Side-chain swaps in a minibinder against an FCP1 homology domain-containing protein

The target was an FCP1 homology domain-containing protein from Burkholderiaceae. Its binding site spanned helices and loops, with aromatic and aliphatic side chains lying among charged ones. All structures and effects described here were computed from models of the interface, and none was measured.

Target sequence: MNVLFLDIDGVLHRGNSYVAGSRIASSAPGRIELFEYAHILDDLLSLYPSLNIVLSSDWAYRFGVDYTRSQLPSPSLRARVIGATYQGCEFDERLWPLLSRGAQVLDFVRRQAPVSWIAIDDRKDGFESCMEKLVLCQSECGLGDSAVVELLRSRLRQEFS

Starting binder, 80 residues: QKEIYVIFKDPLEFLRVLKEVFKNKESYERFVDLVVKVQSGDDDFDDDDARELEKLLKKVQKKYEKKYGKKKIKFKLKLR

Predicted structure:
């Protein structure tokens, strides 16, 4: 299987997200919409119908995979989600957030051995030995940065063509 | 605002350090409970809990650095 490891905060929208009562809010409600860049990702992935998504976001850990998948605005993006990095790990899942992002991703890669993979994230911690596998976003820009979009386009073609 | 994140390269190294720092189940489960509370934004997580968690995280960091070298581990406690 081919895998894109997908972060949410600082990738699909600018900045972090926060629980506000019974809902999740962006870092600037009314100015920043959650998932504002999801359509950009969906368009890029349209060339790769067999590409699976594994959630590498704290959203999946905090709210569960099913809820997190349901919040993605695109039906085609939701259909690609096969799980999250913490699922099936030998590590105590309750402490999963204490691992670096790269350690979380590389643990999944070690266990599931995808044929090809890349990650998109605004965190680089733990990817030091495989930075070429990471499409790094700036948190305040995410996929709103055209240079990141073009890098992602290039990496998708390189790894999944 | 306090955020928790830890930078480890290897989950097994992390597990090994946890076993050395937390010598019994009670102490381990207390540490886990504090981590879960801060990550969930539990209203019962007070300043005493935060100080205890920070102390435990620093103990884990020191043990990790002693075994595996000076790799920076950043601990910040996240509050809502």
């Amino acid at each position: 299987m081919n895998v894109l490891f997908l972060d949410i905060d600082g990738v699909l929208h600018r900045g972090n997200s926060y629980v506000a009562g019974s809902r999740i809010a962006s870092s600037a409600p009314g100015r920043i919409e959650l998932f504002e860049y999801a359509h950009i990702l969906d368009d890029l992935l349209s060339l790769y119908p067999s590409l699976n998504i594994v959630l590498s976001s704290d959203w999946a850990y905090r709210f569960g995979v099913d809820y997190t998948r349901s919040q993605l605005p695109s039906p085609s993006l939701r259909a690609r989600v096969i799980g999250a990095t913490y699922q099936g790990c030998e590590f105590d899942e309750r402490l999963w957030p204490l691992l670096s992002r790269g350690a979380q991703v590389l643990d999944f890669v070690r266990r599931q051995a995808p044929v090809s993979w890349i990650a998109i994230d605004d965190r680089k911690d733990g990817f030091e030995s495989c930075m070429e596998k990471l499409v790094l976003c700036q948190s305040e820009c995410g996929l709103g940065d055209s240079a990141v979009v073009e890098l992602l386009r290039s990496r998708l073609r390189q790894e999944f063509s | 605002q306090k955020e928790i994140y830890v930078i480890f390269k290897d989950p097994l190294e992390f597990l090994r350090v946890l076993k050395e720092v937390f010598k019994n189940k009670e102490s381990y489960e207390r540490f886990v409970d504090l981590v879960v509370k801060v990550q969930s934004g539990d209203d019962d997580f007070d300043d005493d809990d935060a100080r205890e968690l920070e102390k435990l995280l620093k103990k884990v960091q020191k043990k990790y650095e002693k075994k595996y070298g000076k790799k920076k581990i950043k601990f910040k406690l996240k509050l809502r």

The starting binder met the target through helix 1, helix 2 and the loop preceding helix 1. Binder P11, F14 and L15 lay against a patch formed by target F91, L98 and L99, while binder Y28, F31, V32 and V35 gathered around target L95. Every swap was made in the binder, and each mutant was compared with its parent, the best design up to that point.

Introduced into the starting binder, I4V+I7L+Y28L+V32I was a severe setback for predicted binding. No reliable complex was modelled. In the parent, I4 on strand 1 had grazed target L98, loop residue I7 had rested on target S100 and D125, and Y28 and V32 had covered target L95. Leucine cannot make the hydrogen bond from Y28 to target D92, but that loss was only one possible cause.

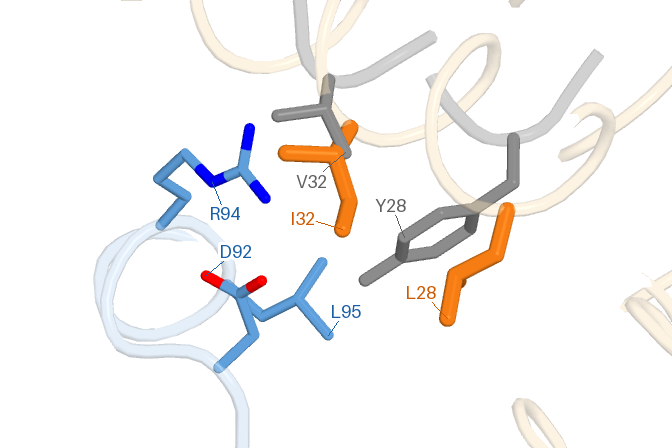
V32I and Y28L near target D92, R94 and L95, with old side chains gray, new ones orange and target residues blue. Here and below, any dashes link polar atoms that lie close in one sampled model; some don't hold up in repeat predictions, and the text doesn't count them.

As far as modelled binding went, K78Y was about neutral. Neither lysine nor tyrosine at this strand 2 position held a steady contact with the target, which probably explained the indifference. Binder I4 settled onto target L98, but the parent was retained.

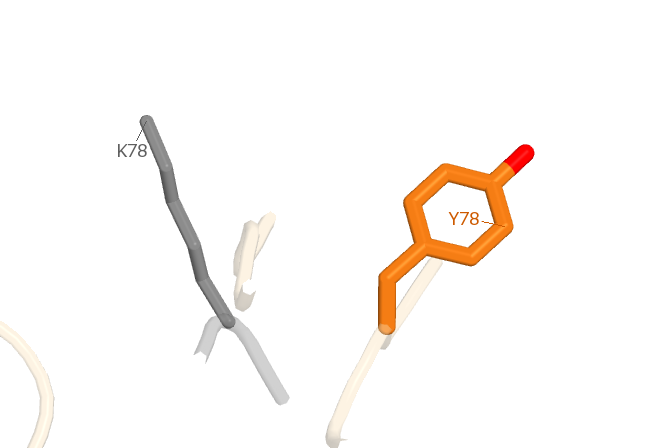
K78Y, with the old binder laid onto the new pose and no target residue near enough to draw.

L15A rendered the binder more potent in the prediction. Alanine at this helix 1 position still packed on target F91, as leucine had, and binder Q39 gained a backbone hydrogen bond to target R62. The smaller side chain may have let the binder seat more comfortably. This mutant became the parent.

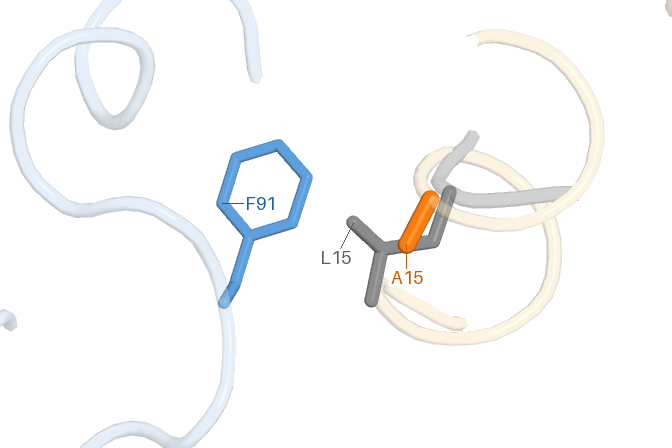
L15A beside target F91.

E29D+V35A seemed to diminish predicted affinity. Both swaps shortened side chains on helix 2. E29 had formed a salt bridge with target R94, which aspartate hardly reached, and V35 had packed on target L95 and L98, which alanine only brushed. Backbone hydrogen bonds from binder F8 to target S100 and binder Q39 to target R62 also disappeared. Either shortening could have been responsible.

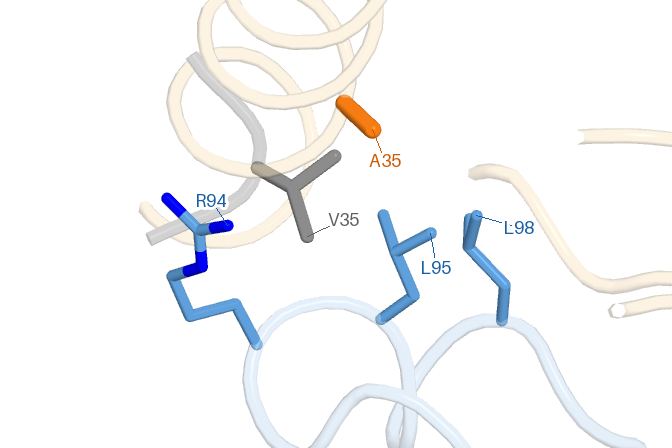
V35A with target R94, L95 and L98.

The computed affinity of F14M+K76R exceeded that of the parent. Methionine on helix 1 kept the phenylalanine's contacts with target F91, L98 and L99, and its flexible chain may have fitted that hydrophobic patch better. On strand 2, K76 had sat near the like charge of target R123, whereas R76 made no steady contact, so repulsion may also have eased. Binder F8 gained packing on target L98 but lost a hydrogen bond to target S100, while binder I7 and A15 lost packing on target D125 and F91, respectively. Both swaps were carried forward, their contributions unresolved.

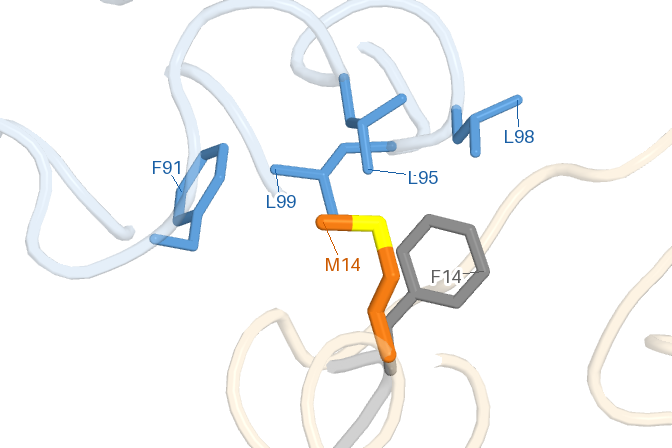
F14M among target F91, L95, L98 and L99.

In the new parent, V6L+V36W was a setback for predicted binding. Loop residue V6 had packed on target L98, but the longer leucine scarcely met it. On helix 2, V36 had only skimmed target Y61 and R94, and tryptophan now packed on Y61. The added aromatic contact apparently did not make up for a poorer fit elsewhere.

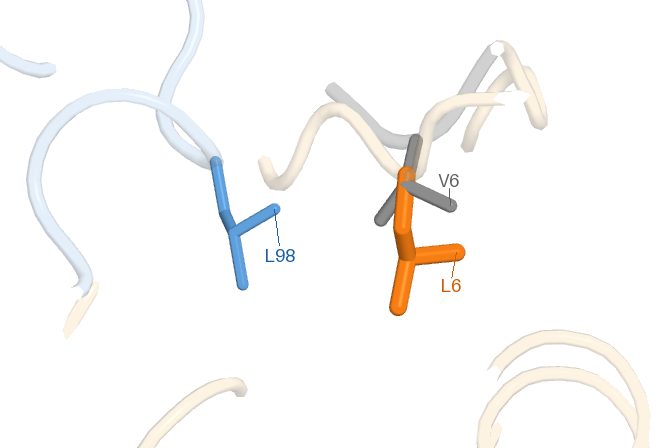
V6L next to target L98.

For modelled binding, V6I+I7Y+V32D+K78N was strongly detrimental, leaving no dependable pose. In the parent, V6 had packed on target L98, I7 had lightly touched target L98 and S100, and K78 had made no steady contact. V32D put a carboxylate where valine had covered target R94 and L95. Burying a charge against leucine is usually costly, although this swap was not tested alone.

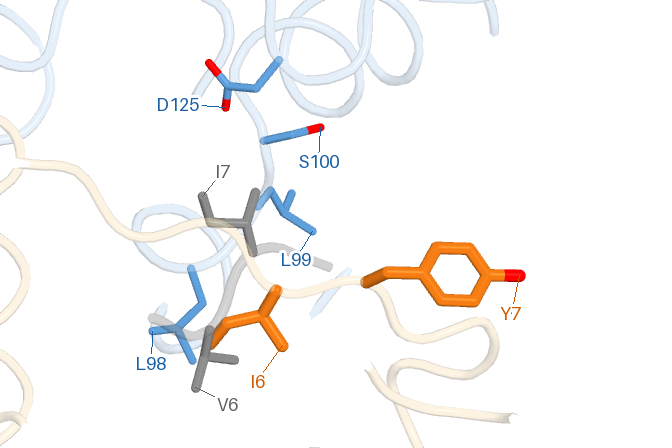
V6I and I7Y near target L98, L99, S100 and D125.

F8Y+V32I+V35Y+V36E was predicted to make the binder far less potent, and its placement on the target became uncertain. Loop residue F8 had packed on target L98 and made backbone-to-backbone hydrogen bonds with target L98 and S100. V32 and V35 had both packed on target L95, with V36 at the margin. Enlarging these helix 2 side chains together may have crowded the interface.

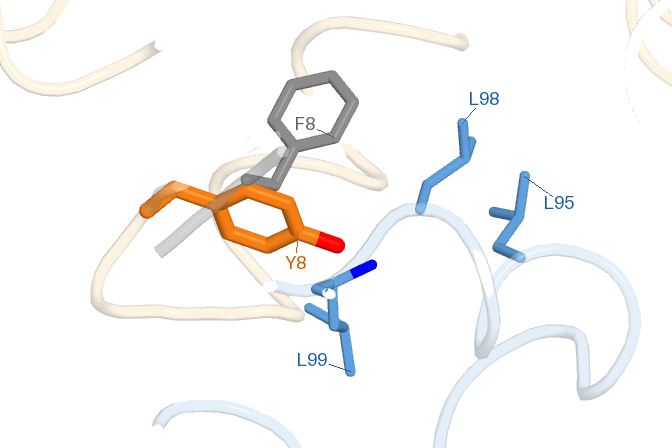
F8Y near target L95, L98 and L99.

V6S+Y28I appeared to lower affinity in the model, and the pose shifted. The polar serine lay against target D125, whereas valine had packed on target L98. Isoleucine lacked the tyrosine's hydrogen bond to target D92 and made only glancing contact with target L95. Binder M14 and L18 took up packing on that leucine as binder F31 and V35 lost it, suggesting that the original residues had helped hold helix 2 in place.

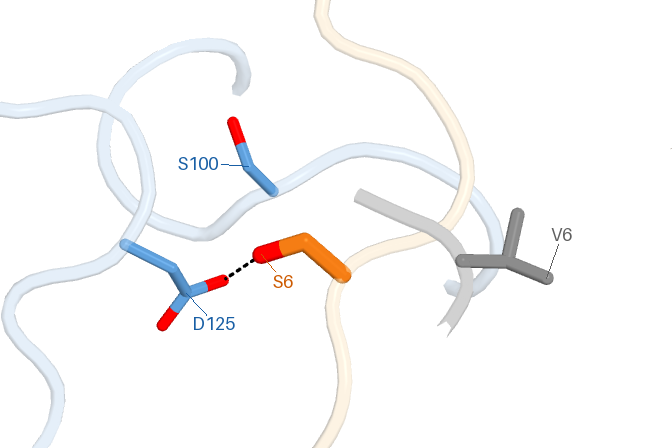
V6S with target S100 and D125, the old binder laid onto the new pose.

The predicted affinity of S40W trailed that of the parent. At this helix 2 position, a backbone hydrogen bond to target R62 gave way to tryptophan packing on the same arginine. Binder Q39 also lost its bond to target R62, and binder V6 lost its packing on target L98, although binder F8 regained a bond to target S100. The bulky ring probably disturbed the fit at this edge.

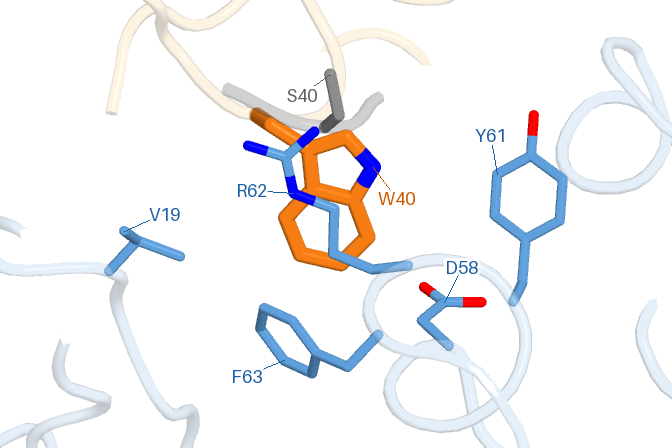
S40W with target V19, D58, Y61, R62 and F63.

Placed in the binder's loop, V6M+F8M set predicted binding back. M6 kept the valine's packing on target L98, reached target L99 and formed a backbone hydrogen bond with L98. M8, however, lost the phenylalanine's packing and its backbone bonds to target L98 and S100, only skirting target S100 and A103. Gains at position 6 seemingly could not replace the anchoring at position 8.

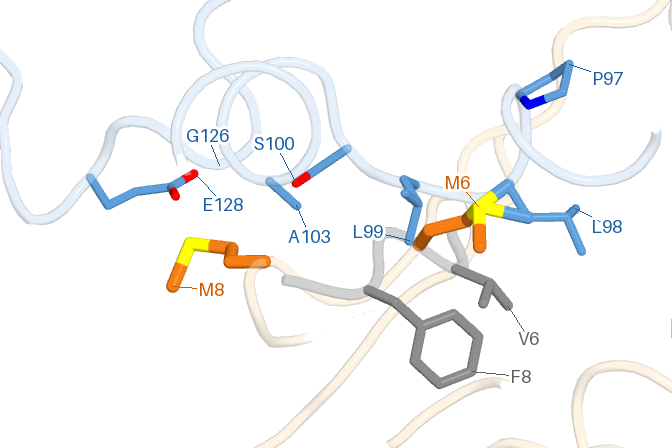
V6M and F8M along target P97, L98, L99, S100 and A103, the old binder laid onto the new pose.

In terms of computed binding, V32Y was highly detrimental. Valine had packed on target R94 and L95, and tyrosine yielded no credible complex. This single swap suggested that the position had little room for a large ring. Isoleucine and aspartate there had also accompanied loss of the pose, though only in combination with other swaps.

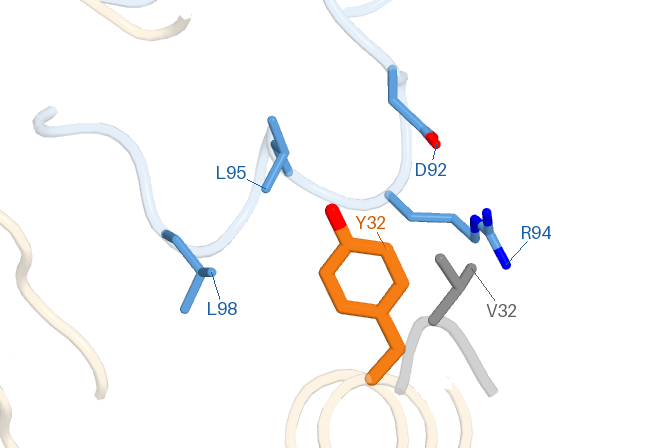
V32Y near target D92, R94, L95 and L98.

P11A left the binder less potent in the model. Alanine touched target F91, L99 and D107 just as proline had, so local contacts did not explain the result. Further away, binder V6 lost its packing on target L98, and binder Q39 and S40 lost their bonds to target R62. Proline's rigidity at the start of helix 1 may have helped orient the binder.

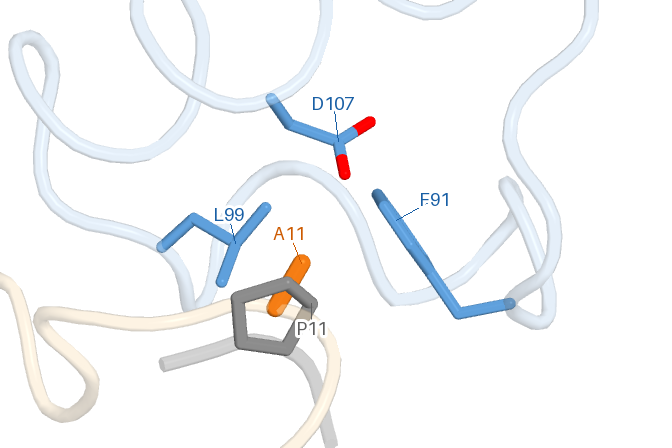
P11A against target F91, L99 and D107.

K9N+D10I+P11V+L18W seemed to diminish predicted affinity sharply, and the binder moved. Asparagine gave up the salt bridge between loop residue K9 and target E128, and V11 kept target F91 and L99 but not D107. I10 and W18 made no steady contact, where their predecessors had grazed target L99 and L95, respectively. Binder F8 lost its packing and backbone bonds, again linking disruption of this loop to a poorer outcome.

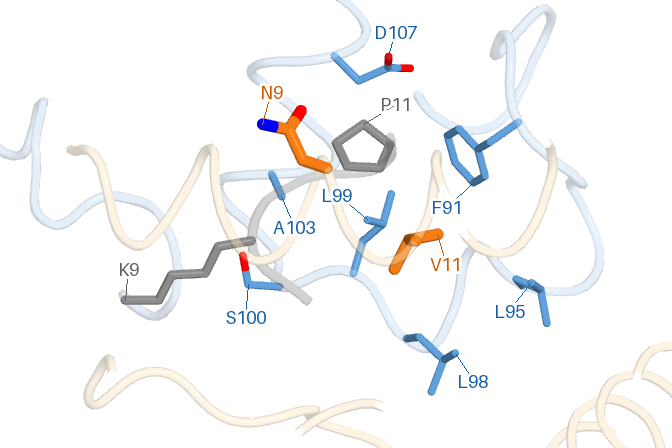
P11V and K9N with target F91, L98, L99, S100 and D107.

The modelled affinity of I7M+L18R+F31L+G41N fell far below the parent's. M7 packed on target S100 and D125, but R18 and N41 lost the faint contacts with target L95 and R62, respectively. On helix 2, F31 had packed on target L95 and L98, and leucine held neither. Losing that aromatic cover was a plausible cause, as was bringing an arginine near the hydrophobic patch.

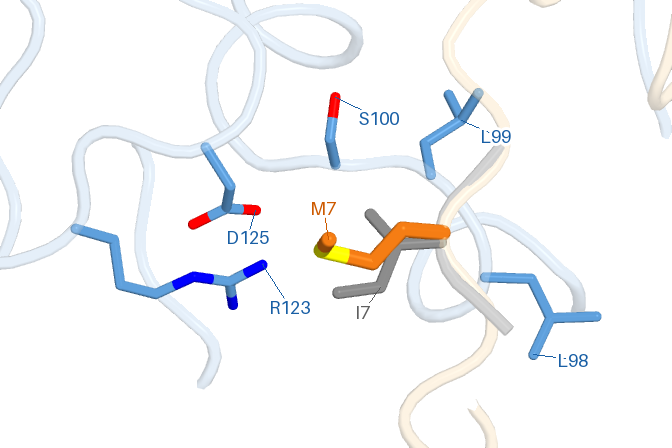
I7M near target L98, L99, S100, R123 and D125.

Introduced together, I7Q+R16K+Q39K+K55E improved predicted binding. On helix 2, Q39 had packed on target P97 and bonded to target R62. Lysine gave up that bond but packed on target D58, Y61 and P97 and formed a salt bridge with D58. Q7 packed on target S100 and D125, polar partners suited to its amide, where isoleucine had made only light contact. Binder F8 gained a hydrogen bond to target S100, and binder S40 lost its bond to target R62. Positions 16 and 55 made no steady contact before or after. The salt bridge was a likely contributor, but no swap was isolated, and all four were kept.

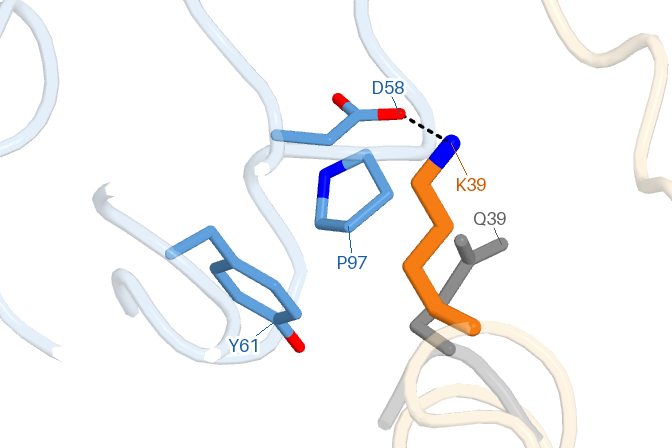
Q39K with target D58, Y61 and P97.

The best design overall was therefore I7Q+F14M+L15A+R16K+Q39K+K55E+K76R. It had a confidently modelled interface and was predicted to bind far better than the starting binder.

Final sequence: QKEIYVQFKDPLEMAKVLKEVFKNKESYERFVDLVVKVKSGDDDFDDDDARELEELLKKVQKKYEKKYGKKKIKFRLKLR

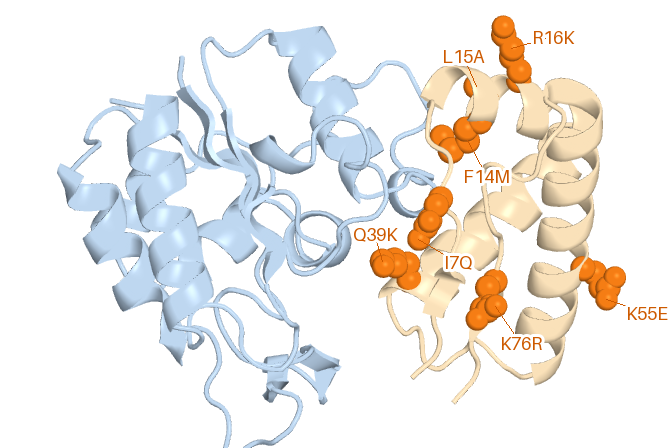
The final complex, with the target pale blue, the binder pale orange and side chains differing from the start shown as orange spheres.

The predictions favored a binder that covered target F91, L95, L98 and L99 with closely fitted hydrophobic side chains: valine at 6, 32 and 35, phenylalanine at 8 and 31, proline at 11 and methionine at 14, with a small alanine at 15. They also favored keeping the backbone of binder F8 paired with target L98 and S100. Around this core, the preferred design placed binder Y28 against target D92, E29 against target R94, K9 against target E128, K39 against target D58 and Q7 against target S100 and D125. Single swaps argued against large rings at binder positions 32 and 40 and against removing the proline at 11. Combined swaps argued, less directly, against shortening binder residues 28, 29, 31 or 35, adding charge near target L95, or loosening the loop around binder F8.